Target, a DUF4440 domain-containing protein from Actinomycetes: MTAREEVVRHHRVIERWLSGEPGQEFAEFERAHADAFTLTGPDGRTLEREQVMRQVRDLRGAAPGLRIEIRDVRVVAESGPLLVAAYQEWQEGGARRSTVVFRRAGEELRWLHLQETWLNPPA

Starting binder, a nanobody: QVQLVESGGGLVQAGDSLRLSCAASGRTFSISHMAWFRQAPGKEREFVAAIDWSSGRQYYADSVRGRFTISKDNAKNTVNLRMNSLKSEDTAIYYCAAARGPKGVYVLFPENYDYWGQGTQVTVSS

The predicted pose of the binder on its target:
């Protein structure tokens, strides 16, 4: 699994869950994240894995018609079990630049830490 | 600055309805969307509903869809939450929030909101 493949795969899962597509399971979203997963958003606040899972679980179907486009995935560094990638997340109403730290787990990449900032905030 | 004031909370019975209102004042022309979040004792703040200010597009958490309706009144710079078929699980402090920032999926997450009210208590007895 390449970093590009995992970034795209994970955002398709998010897109399907939030848009309410039938058959998308929350467990697929949940197990992508390492046990120690943390998320730091554009406001500088950091959420723990459990907080993110609780937040997202109740959001099934909350954004009908949501489309997410991933752009410019680049591997920044690799060392042992860790891989660092950067990418852009584009959708109607905004875009973010993201840096992710993955931990390798067999052939899979688990999301260990995600940090995001606004790329093009709306006027 | 934008100031938000919630009203309409109270004690009700399961199955009852309530209407919450949130009045926005100050530099309200910059607001892109408004939302309701709630926080029960011992739990984290969670998304309830949001509305895109320009388009009127509505967003709902799964747990409230079909029971709650968010609406806006542009003339009064208010957002309302009509809550029907209330359950004990809906007991929480309800917070109004507003943001100038990005829309779409970003309306669902509290870190994207710039302004917050002080909250109004809703208690649903069984």
């Amino acid at each position: 699994m390449t970093a590009r493949e995992e970034v795209v795969r994970h955002h398709r899962v998010i897109e399907r869950w939030l848009s309410g597509e039938p058959g998308q399971e929350f467990a697929e979203f949940e197990r992508a994240h390492a046990d120690a997963f943390t998320l730091t958003g554009p406001d500088g606040r950091t959420l723990e894995r459990e907080q993110v899972m609780r937040q997202v679980r109740d959001l099934r179907g909350a954004a009908p018609g949501l489309r997410i486009e991933i752009r410019d995935v680049r591997v920044v560094a690799e060392s042992g079990p860790l891989l660092v990638a950067a990418y852009q997340e584009w959708q109607e109403g905004g875009a973010r630049r993201s840096t992710v730290v993955f931990r390798r787990a067999g052939e899979e990449l688990r999301w260990l830490h995600l940090q995001e900032t606004w790329l093009n905030p709306p006027a | 600055q934008v100031q938000l004031v919630e009203s309409g909370g109270g004690l009700v019975q399961a199955g009852d309805s309530l209407r919450l209102s949130c009045a926005a004042s100050g530099r309200t022309f910059s607001i892109s969307h408004m939302a309701w979040f709630r926080q029960a004792p011992g739990k984290e703040r969670e998304f309830v509903a949001a509305i895109d200010w320009s388009s009127g597009r509505q967003y709902y958490a799964d747990s409230v869809r079909g029971r709650f309706t968010i609406s806006k009144d542009n003339a009064k710079n208010t957002v309302n939450l009509r809550m029907n078929s209330l359950k004990s699980e809906d007991t929480a402090i309800y917070y109004c929030a507003a943001a100038r920032g990005p829309k779409g999926v970003y309306v669902l997450f509290p870190e994207n909101y710039d302004y917050w009210g002080q909250g109004t208590q809703v208690t649903v007895s069984s």

Residues are numbered sequentially along each chain, not by an antibody convention. The structures and binding effects described here are all computed, and only experiments could confirm them.

The site spanned helices, strands and the loops between them. The nanobody's CDR3 lay across it, with Leu108 and Phe109 on a largely nonpolar patch around the target's Leu59, and Val105 and Tyr106 near the target's Gln91. The binder's CDR2 reached the target's Ala63 and Pro64, while its framework made polar contacts with the target's Gln51, Arg54, Asp58, Arg60 and Gly61. Each mutant was made from the best design so far and compared with it.

The CDR3 substitution Asn112Leu was predicted to impair binding severely. Asn112 had hydrogen-bonded to the target's Arg96 and rested against Trp118, whereas leucine only grazed Asp43 and Arg45. A nonpolar side chain cannot replace that bond and probably gained little beside charged residues. Contacts shifted as far away as the framework, where the binder's Ser63 lost its bonds to the target's Asp58.

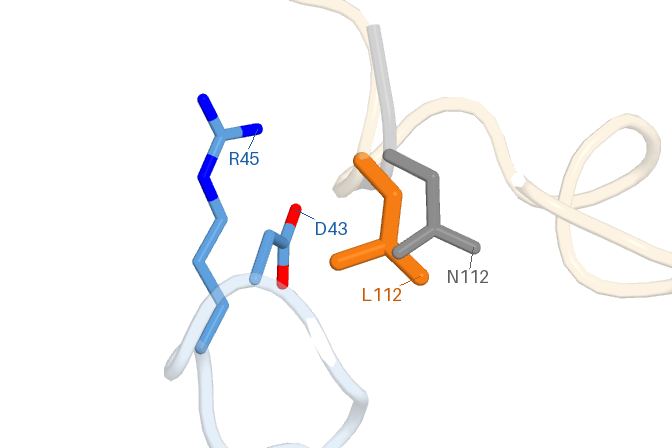
Asn112Leu near the target's Asp43 and Arg45, with the old binder laid onto the new pose and, as in all close-ups, the old side chain gray, the new one orange and target residues blue. Only one of the repeated predictions is pictured each time, with dashes for its possible hydrogen bonds; the discussion ignores those that don't recur across predictions.

With Tyr59Phe + Leu108His, predicted affinity fell sharply. Tyr59 in CDR2 had touched the target's Ala63, and Leu108 had sat among Leu18, Leu59 and Ala62. The mutant could not be placed reliably on the target. A polar imidazole in that nonpolar patch is a plausible cause, although the loss of the tyrosine hydroxyl may have contributed.

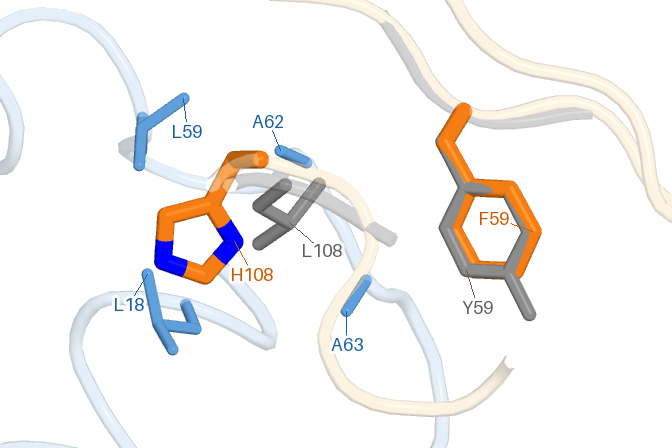
Tyr59Phe + Leu108His laid onto the earlier pose, with the target's Leu18, Leu59, Ala62 and Ala63.

Phe109His + Asn112Thr was computed to be strongly unfavorable. Phe109 had covered the target's Gln55, Val56 and Leu59, and the modelled complex became too uncertain to assign new contacts. The pair made a hydrophobic ring more polar and removed the amide that bonded to the target's Arg96, so either substitution could have been responsible.

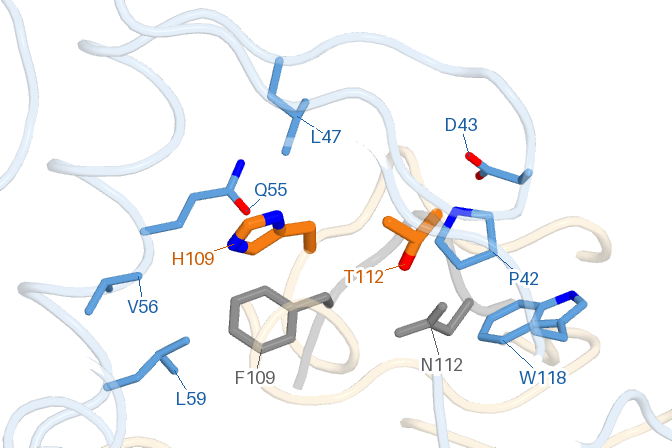
Phe109His + Asn112Thr, with target residues including Asp43, Gln55, Val56, Leu59 and Trp118.

Ser54Arg, in CDR2, left computed binding essentially unchanged. Neither serine nor arginine made a lasting contact with the target, so the added length and charge apparently found no partner. The substitution was not retained.

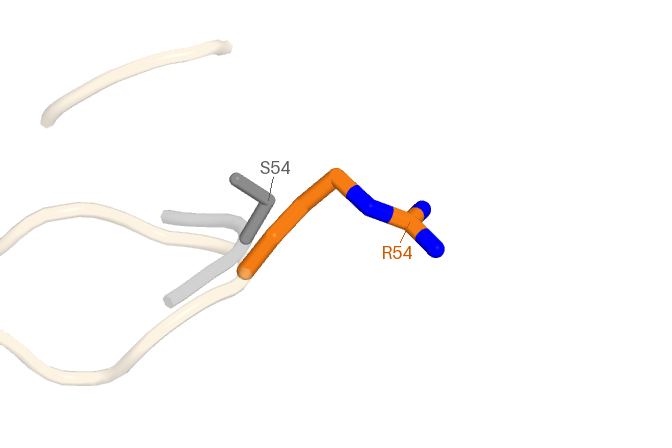
Ser54Arg, with no target residue close enough to be drawn.

Asn112Gln was predicted to destabilize the complex greatly. Glutamine kept the amide but carried it one methylene farther out, and it merely brushed the target's Gly41, Pro42 and Asp43 instead of engaging Arg96 and Trp118. The binder's Asp62 and Ser63 also lost backbone hydrogen bonds to the target's Asp58. Having the same functional group was evidently not enough at a different reach.

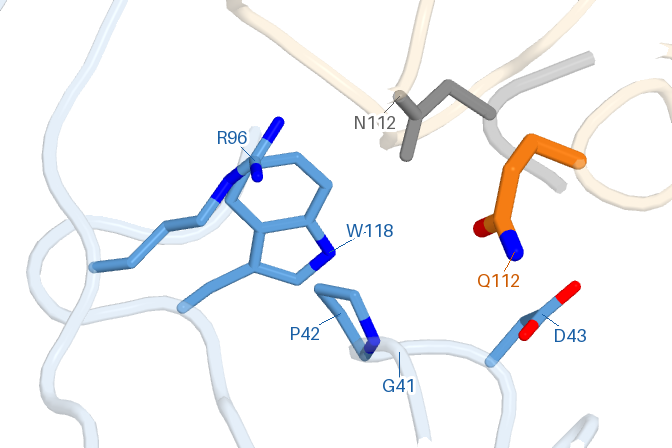
Asn112Gln, with the target's Gly41, Pro42, Asp43, Arg96 and Trp118.

Computed binding went down steeply with Tyr59Phe + Phe109Leu. No dependable binding arrangement emerged. Leucine is hydrophobic but lacks the broad face that Phe109 had presented to the target's Gln55, Val56 and Leu59, which may have mattered. However, Tyr59Phe had now appeared in two heavily impaired mutants and could not be dismissed as harmless.

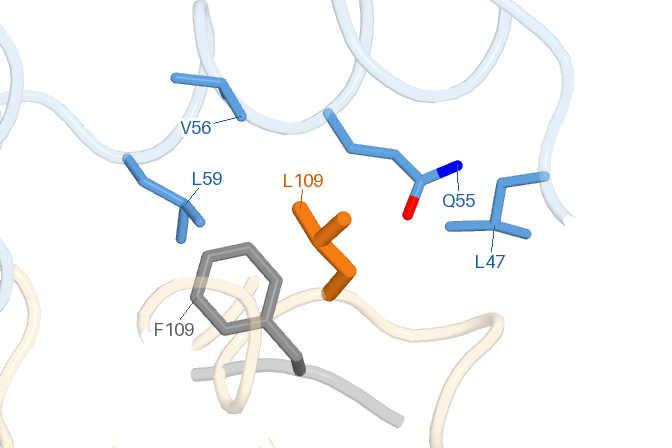
Phe109Leu, with the target's Leu47, Gln55, Val56 and Leu59.

For Asn112Tyr, predicted affinity stayed about level. Tyrosine gave up the contacts with the target's Arg96 and Trp118 and settled against Asp43 and Arg45. The binder's Lys103 exchanged its backbone bond to the target's Gly93 for a salt bridge with Asp43, Tyr106 gained contact with the target's Gly41 and Pro42, and Ser63 let go of the target's Asp58. Gains seemed to offset losses, suggesting that the Arg96 bond could be compensated for. The starting design remained the best so far.

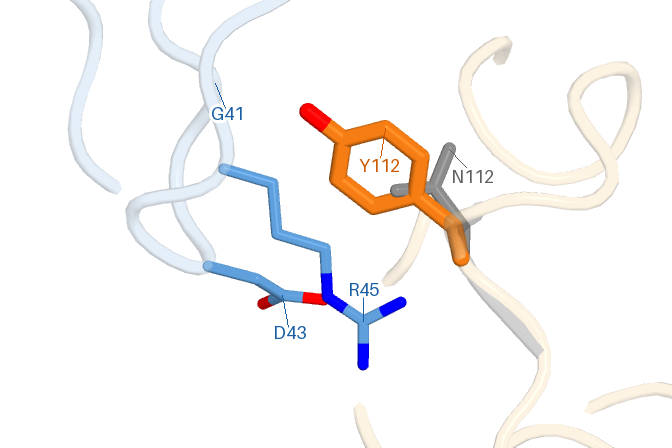
Asn112Tyr, with the old binder laid onto the new pose beside the target's Gly41, Asp43 and Arg45.

Tyr106Trp was predicted to improve binding. Tyrosine had hydrogen-bonded to the target's Glu89 while lying on Gln91, Gly94, Arg96 and Trp118. Tryptophan lost the bond but stayed against all these residues and reached Ala95 as well. A larger flat ring suits a surface of exposed backbone and long side chains, and the extra coverage probably outweighed the lost bond. The binder's Glu111 also gained contact with the target's Leu47 and a hydrogen bond to Gln55. This became the best design so far.

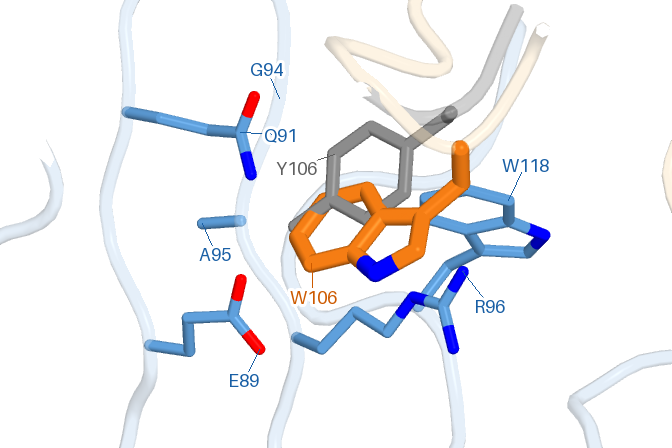
Tyr106Trp, with the target's Glu89, Gln91, Gly94, Ala95, Arg96 and Trp118.

Tyr59Trp + Pro110Asn was computed to be unfavorable. The larger ring at 59 still met only the target's Ala63. In CDR3, Pro110 had scarcely reached the target's Gln55, and asparagine formed a hydrogen bond to Arg45. Yet Leu108 lost the target's Leu18, and Glu111 lost Leu47 and Gln55. Removing proline may have loosened the loop, though its effect could not be separated from that of the tryptophan.

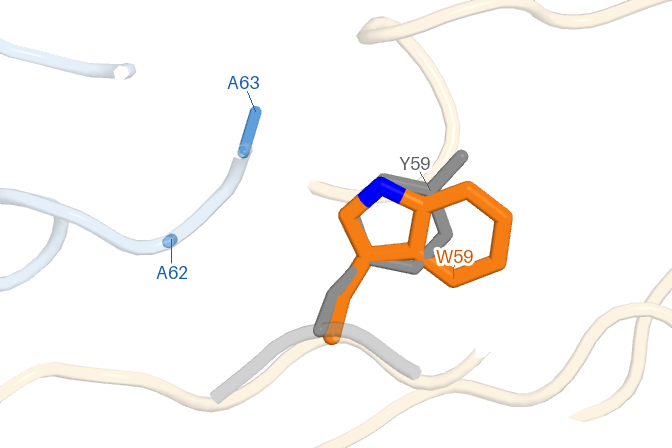
Tyr59Trp, with the target's Ala62 and Ala63.

Gly104Pro lowered the predicted affinity. The backbone of Gly104 had hydrogen-bonded to the target's Gly93. Proline touched Gln91, Glu92 and Gly93, but that bond disappeared, as did the one from neighboring Lys103. Proline has no amide hydrogen and restricts backbone angles, so it was probably ill suited to a segment that paired main chain with main chain.

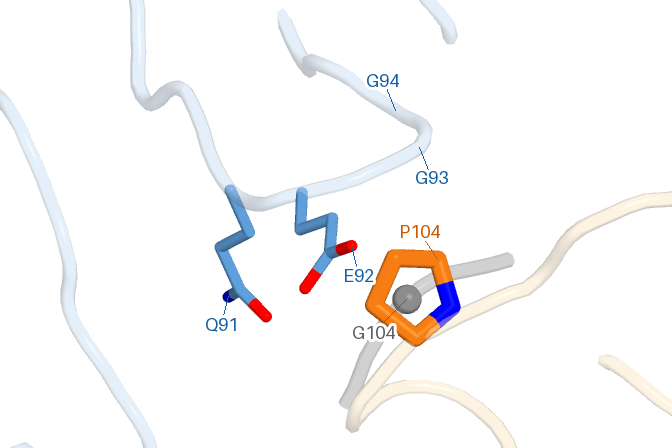
Gly104Pro, with the target's Gln91, Glu92, Gly93 and Gly94.

Pro102Gly was predicted to stabilize the complex. Proline had leaned on the target's Pro122, while glycine made only faint contact with Gly93, Gly94, Trp118 and Asn120. These contacts do not explain the gain, but a more flexible backbone may have let the adjoining CDR3 residues settle better. The substitution joined Tyr106Trp in the best design so far.

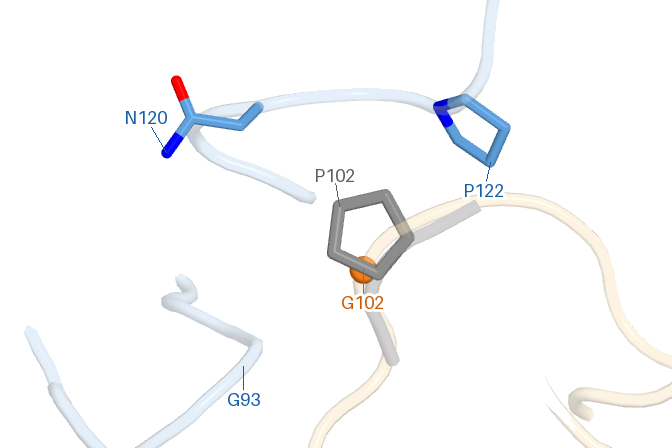
Pro102Gly, with the target's Gly93, Asn120 and Pro122.

Lys103Pro caused a large drop in computed binding. In the best design so far, Lys103 bonded through its backbone to the target's Gly93 and lay along Trp118 and Pro122. The mutant's position on the target was uncertain. Proline would both constrain this backbone and remove the long side chain, probably disturbing both kinds of contact.

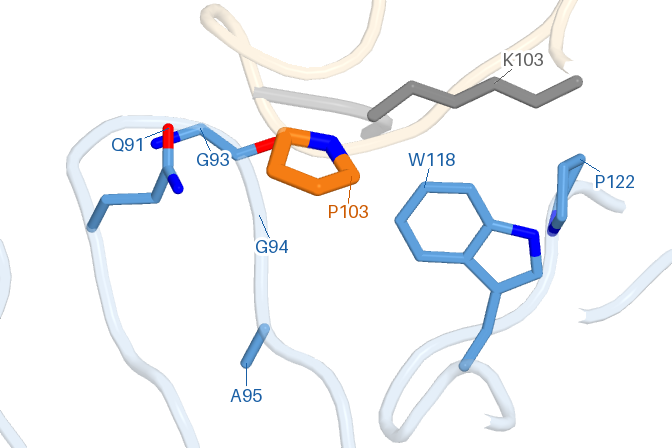
Lys103Pro laid onto the earlier pose, with target residues including Gly93, Trp118 and Pro122.

Asn112Val was predicted to impair binding. Valine touched the target's Trp118 but could not hydrogen-bond to Arg96, and the binder's Phe109 drew away from the target's Gln55 and Val56. Unlike tyrosine, this small branched residue apparently brought too little in exchange.

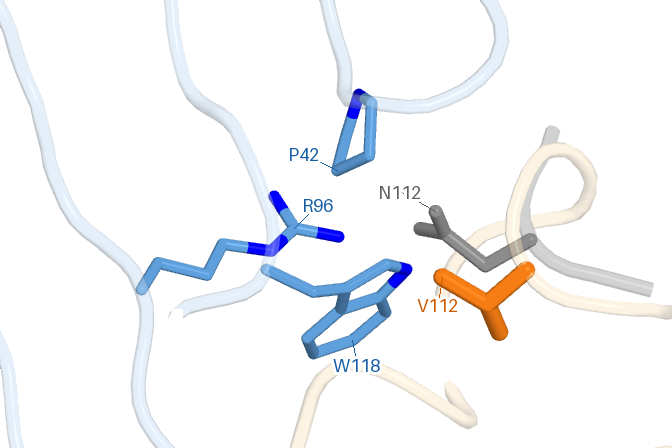
Asn112Val, with the target's Pro42, Arg96 and Trp118.

Computed binding went down with Glu111Thr. Glutamate had reached the target's Leu47 and hydrogen-bonded to Gln55, whereas threonine lay against Asp43. The bonds from the binder's Gly104 to the target's Gly93 and from Asn112 to the target's Arg96 were also lost, along with the contact of Phe109 with Gln55. The cost may have come from this wider disturbance of CDR3.

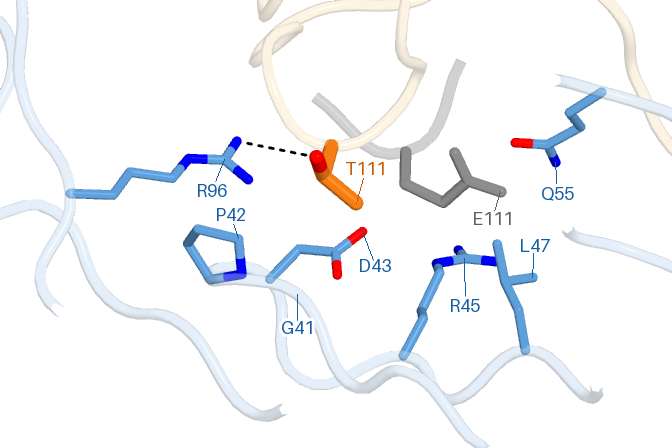
Glu111Thr, with target residues including Asp43, Arg45, Leu47, Gln55 and Arg96.

Trp106Glu was computed to be highly unfavorable. Glutamate formed a salt bridge with the target's Arg96 and still touched Trp118, but it abandoned Glu89, Gln91, Gly94 and Ala95. The binder's Gly104 also lost its bond to the target's Gly93. An ion pair seemed a poor exchange for broad aromatic coverage, particularly with the target's acidic Glu89 and Glu116 nearby.

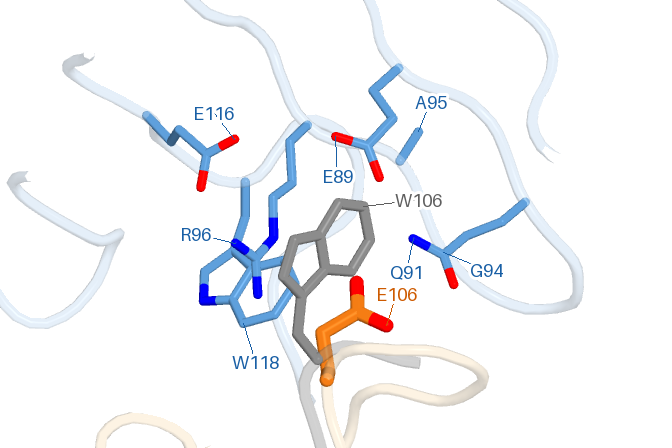
Trp106Glu, with target residues including Glu89, Gln91, Arg96, Glu116 and Trp118.

Predicted affinity rose with Phe29Ser + Glu111Asn. Position 29, in CDR1, had no persistent target contact before or after. Asn111 gave up the target's Leu47 and Gln55 and rested against Asp43, where a neutral amide might be more comfortable than a carboxylate. Threonine had made the same switch with an unfavorable result, however, so removing charge was not a sufficient explanation. Unlike threonine, asparagine left the loop's bonds to the target's Gly93 and Arg96 intact. Neither substitution was tested alone, and both were carried forward.

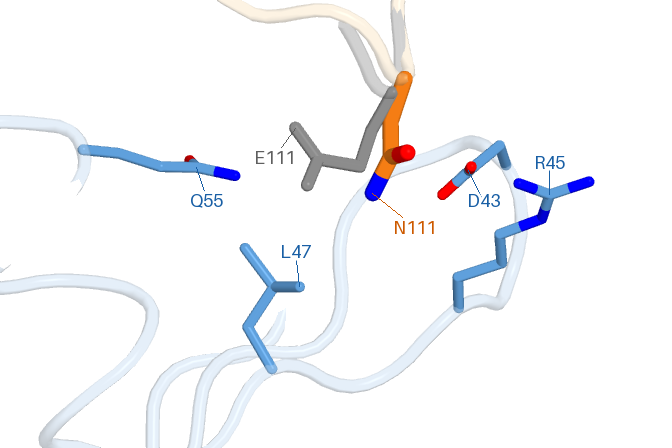
Glu111Asn, with the target's Asp43, Arg45, Leu47 and Gln55.

Lys103Asn + Asn111His was predicted to destabilize the complex substantially. Asn103 touched the target's Gly93 without the backbone bond and no longer reached Trp118 or Pro122, and Gly104 lost its own bond to Gly93. His111 kept contact with the target's Asp43 and added Pro42. The visible losses clustered around position 103, although histidine may have shared the responsibility.

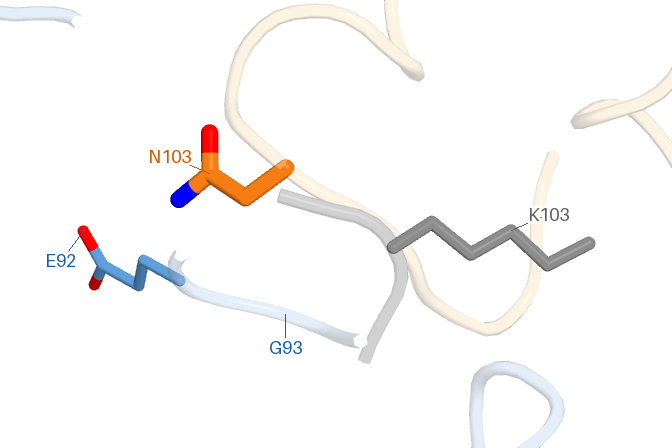
Lys103Asn, with the old binder laid onto the new pose beside the target's Glu92 and Gly93.

The best design overall carried Phe29Ser + Pro102Gly + Tyr106Trp + Glu111Asn. Its predicted binding was far better than that of the starting nanobody, and its interface was modelled with confidence.

Final sequence: QVQLVESGGGLVQAGDSLRLSCAASGRTSSISHMAWFRQAPGKEREFVAAIDWSSGRQYYADSVRGRFTISKDNAKNTVNLRMNSLKSEDTAIYYCAAARGGKGVWVLFPNNYDYWGQGTQVTVSS

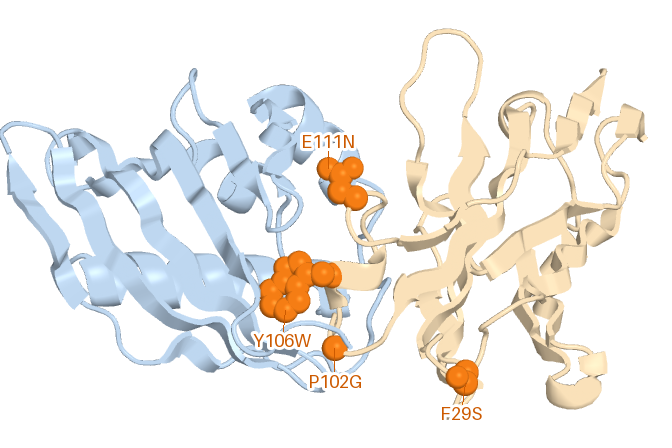
The whole final complex, with the target pale blue, the binder pale orange and side chains that differ from the start shown as orange spheres.

For this target, the predictions favored a CDR3 that combined a broad aromatic contact with backbone pairing. Position 106 did best with tryptophan, spread over the target's surface from Glu89 to Arg96 and onto Trp118. Glycine at 102, lysine at 103 and glycine at 104 suited the approach to the target's Gly93, with Val105 alongside on Leu66 and Gln91. Hydrophobic Leu108 and Phe109 covered the patch around the target's Leu59, and Tyr59 met Ala63, although these binder residues were replaced only in double mutants. Asparagine was favored at 111, at least together with Ser29, and at 112, where it bonded to the target's Arg96 and only tyrosine matched it. The framework's polar contacts with the target's Gln51, Arg54 and Asp58 to Gly61 were present in both the starting and final designs, but those binder residues were never varied.

The predictions argued against proline at 103 or 104, glutamate at 106, threonine at 111, and leucine, valine or glutamine at 112, and more tentatively against histidine in the hydrophobic patch. A new hydrogen bond or salt bridge did not raise computed binding when it came at the expense of existing packing or backbone pairing.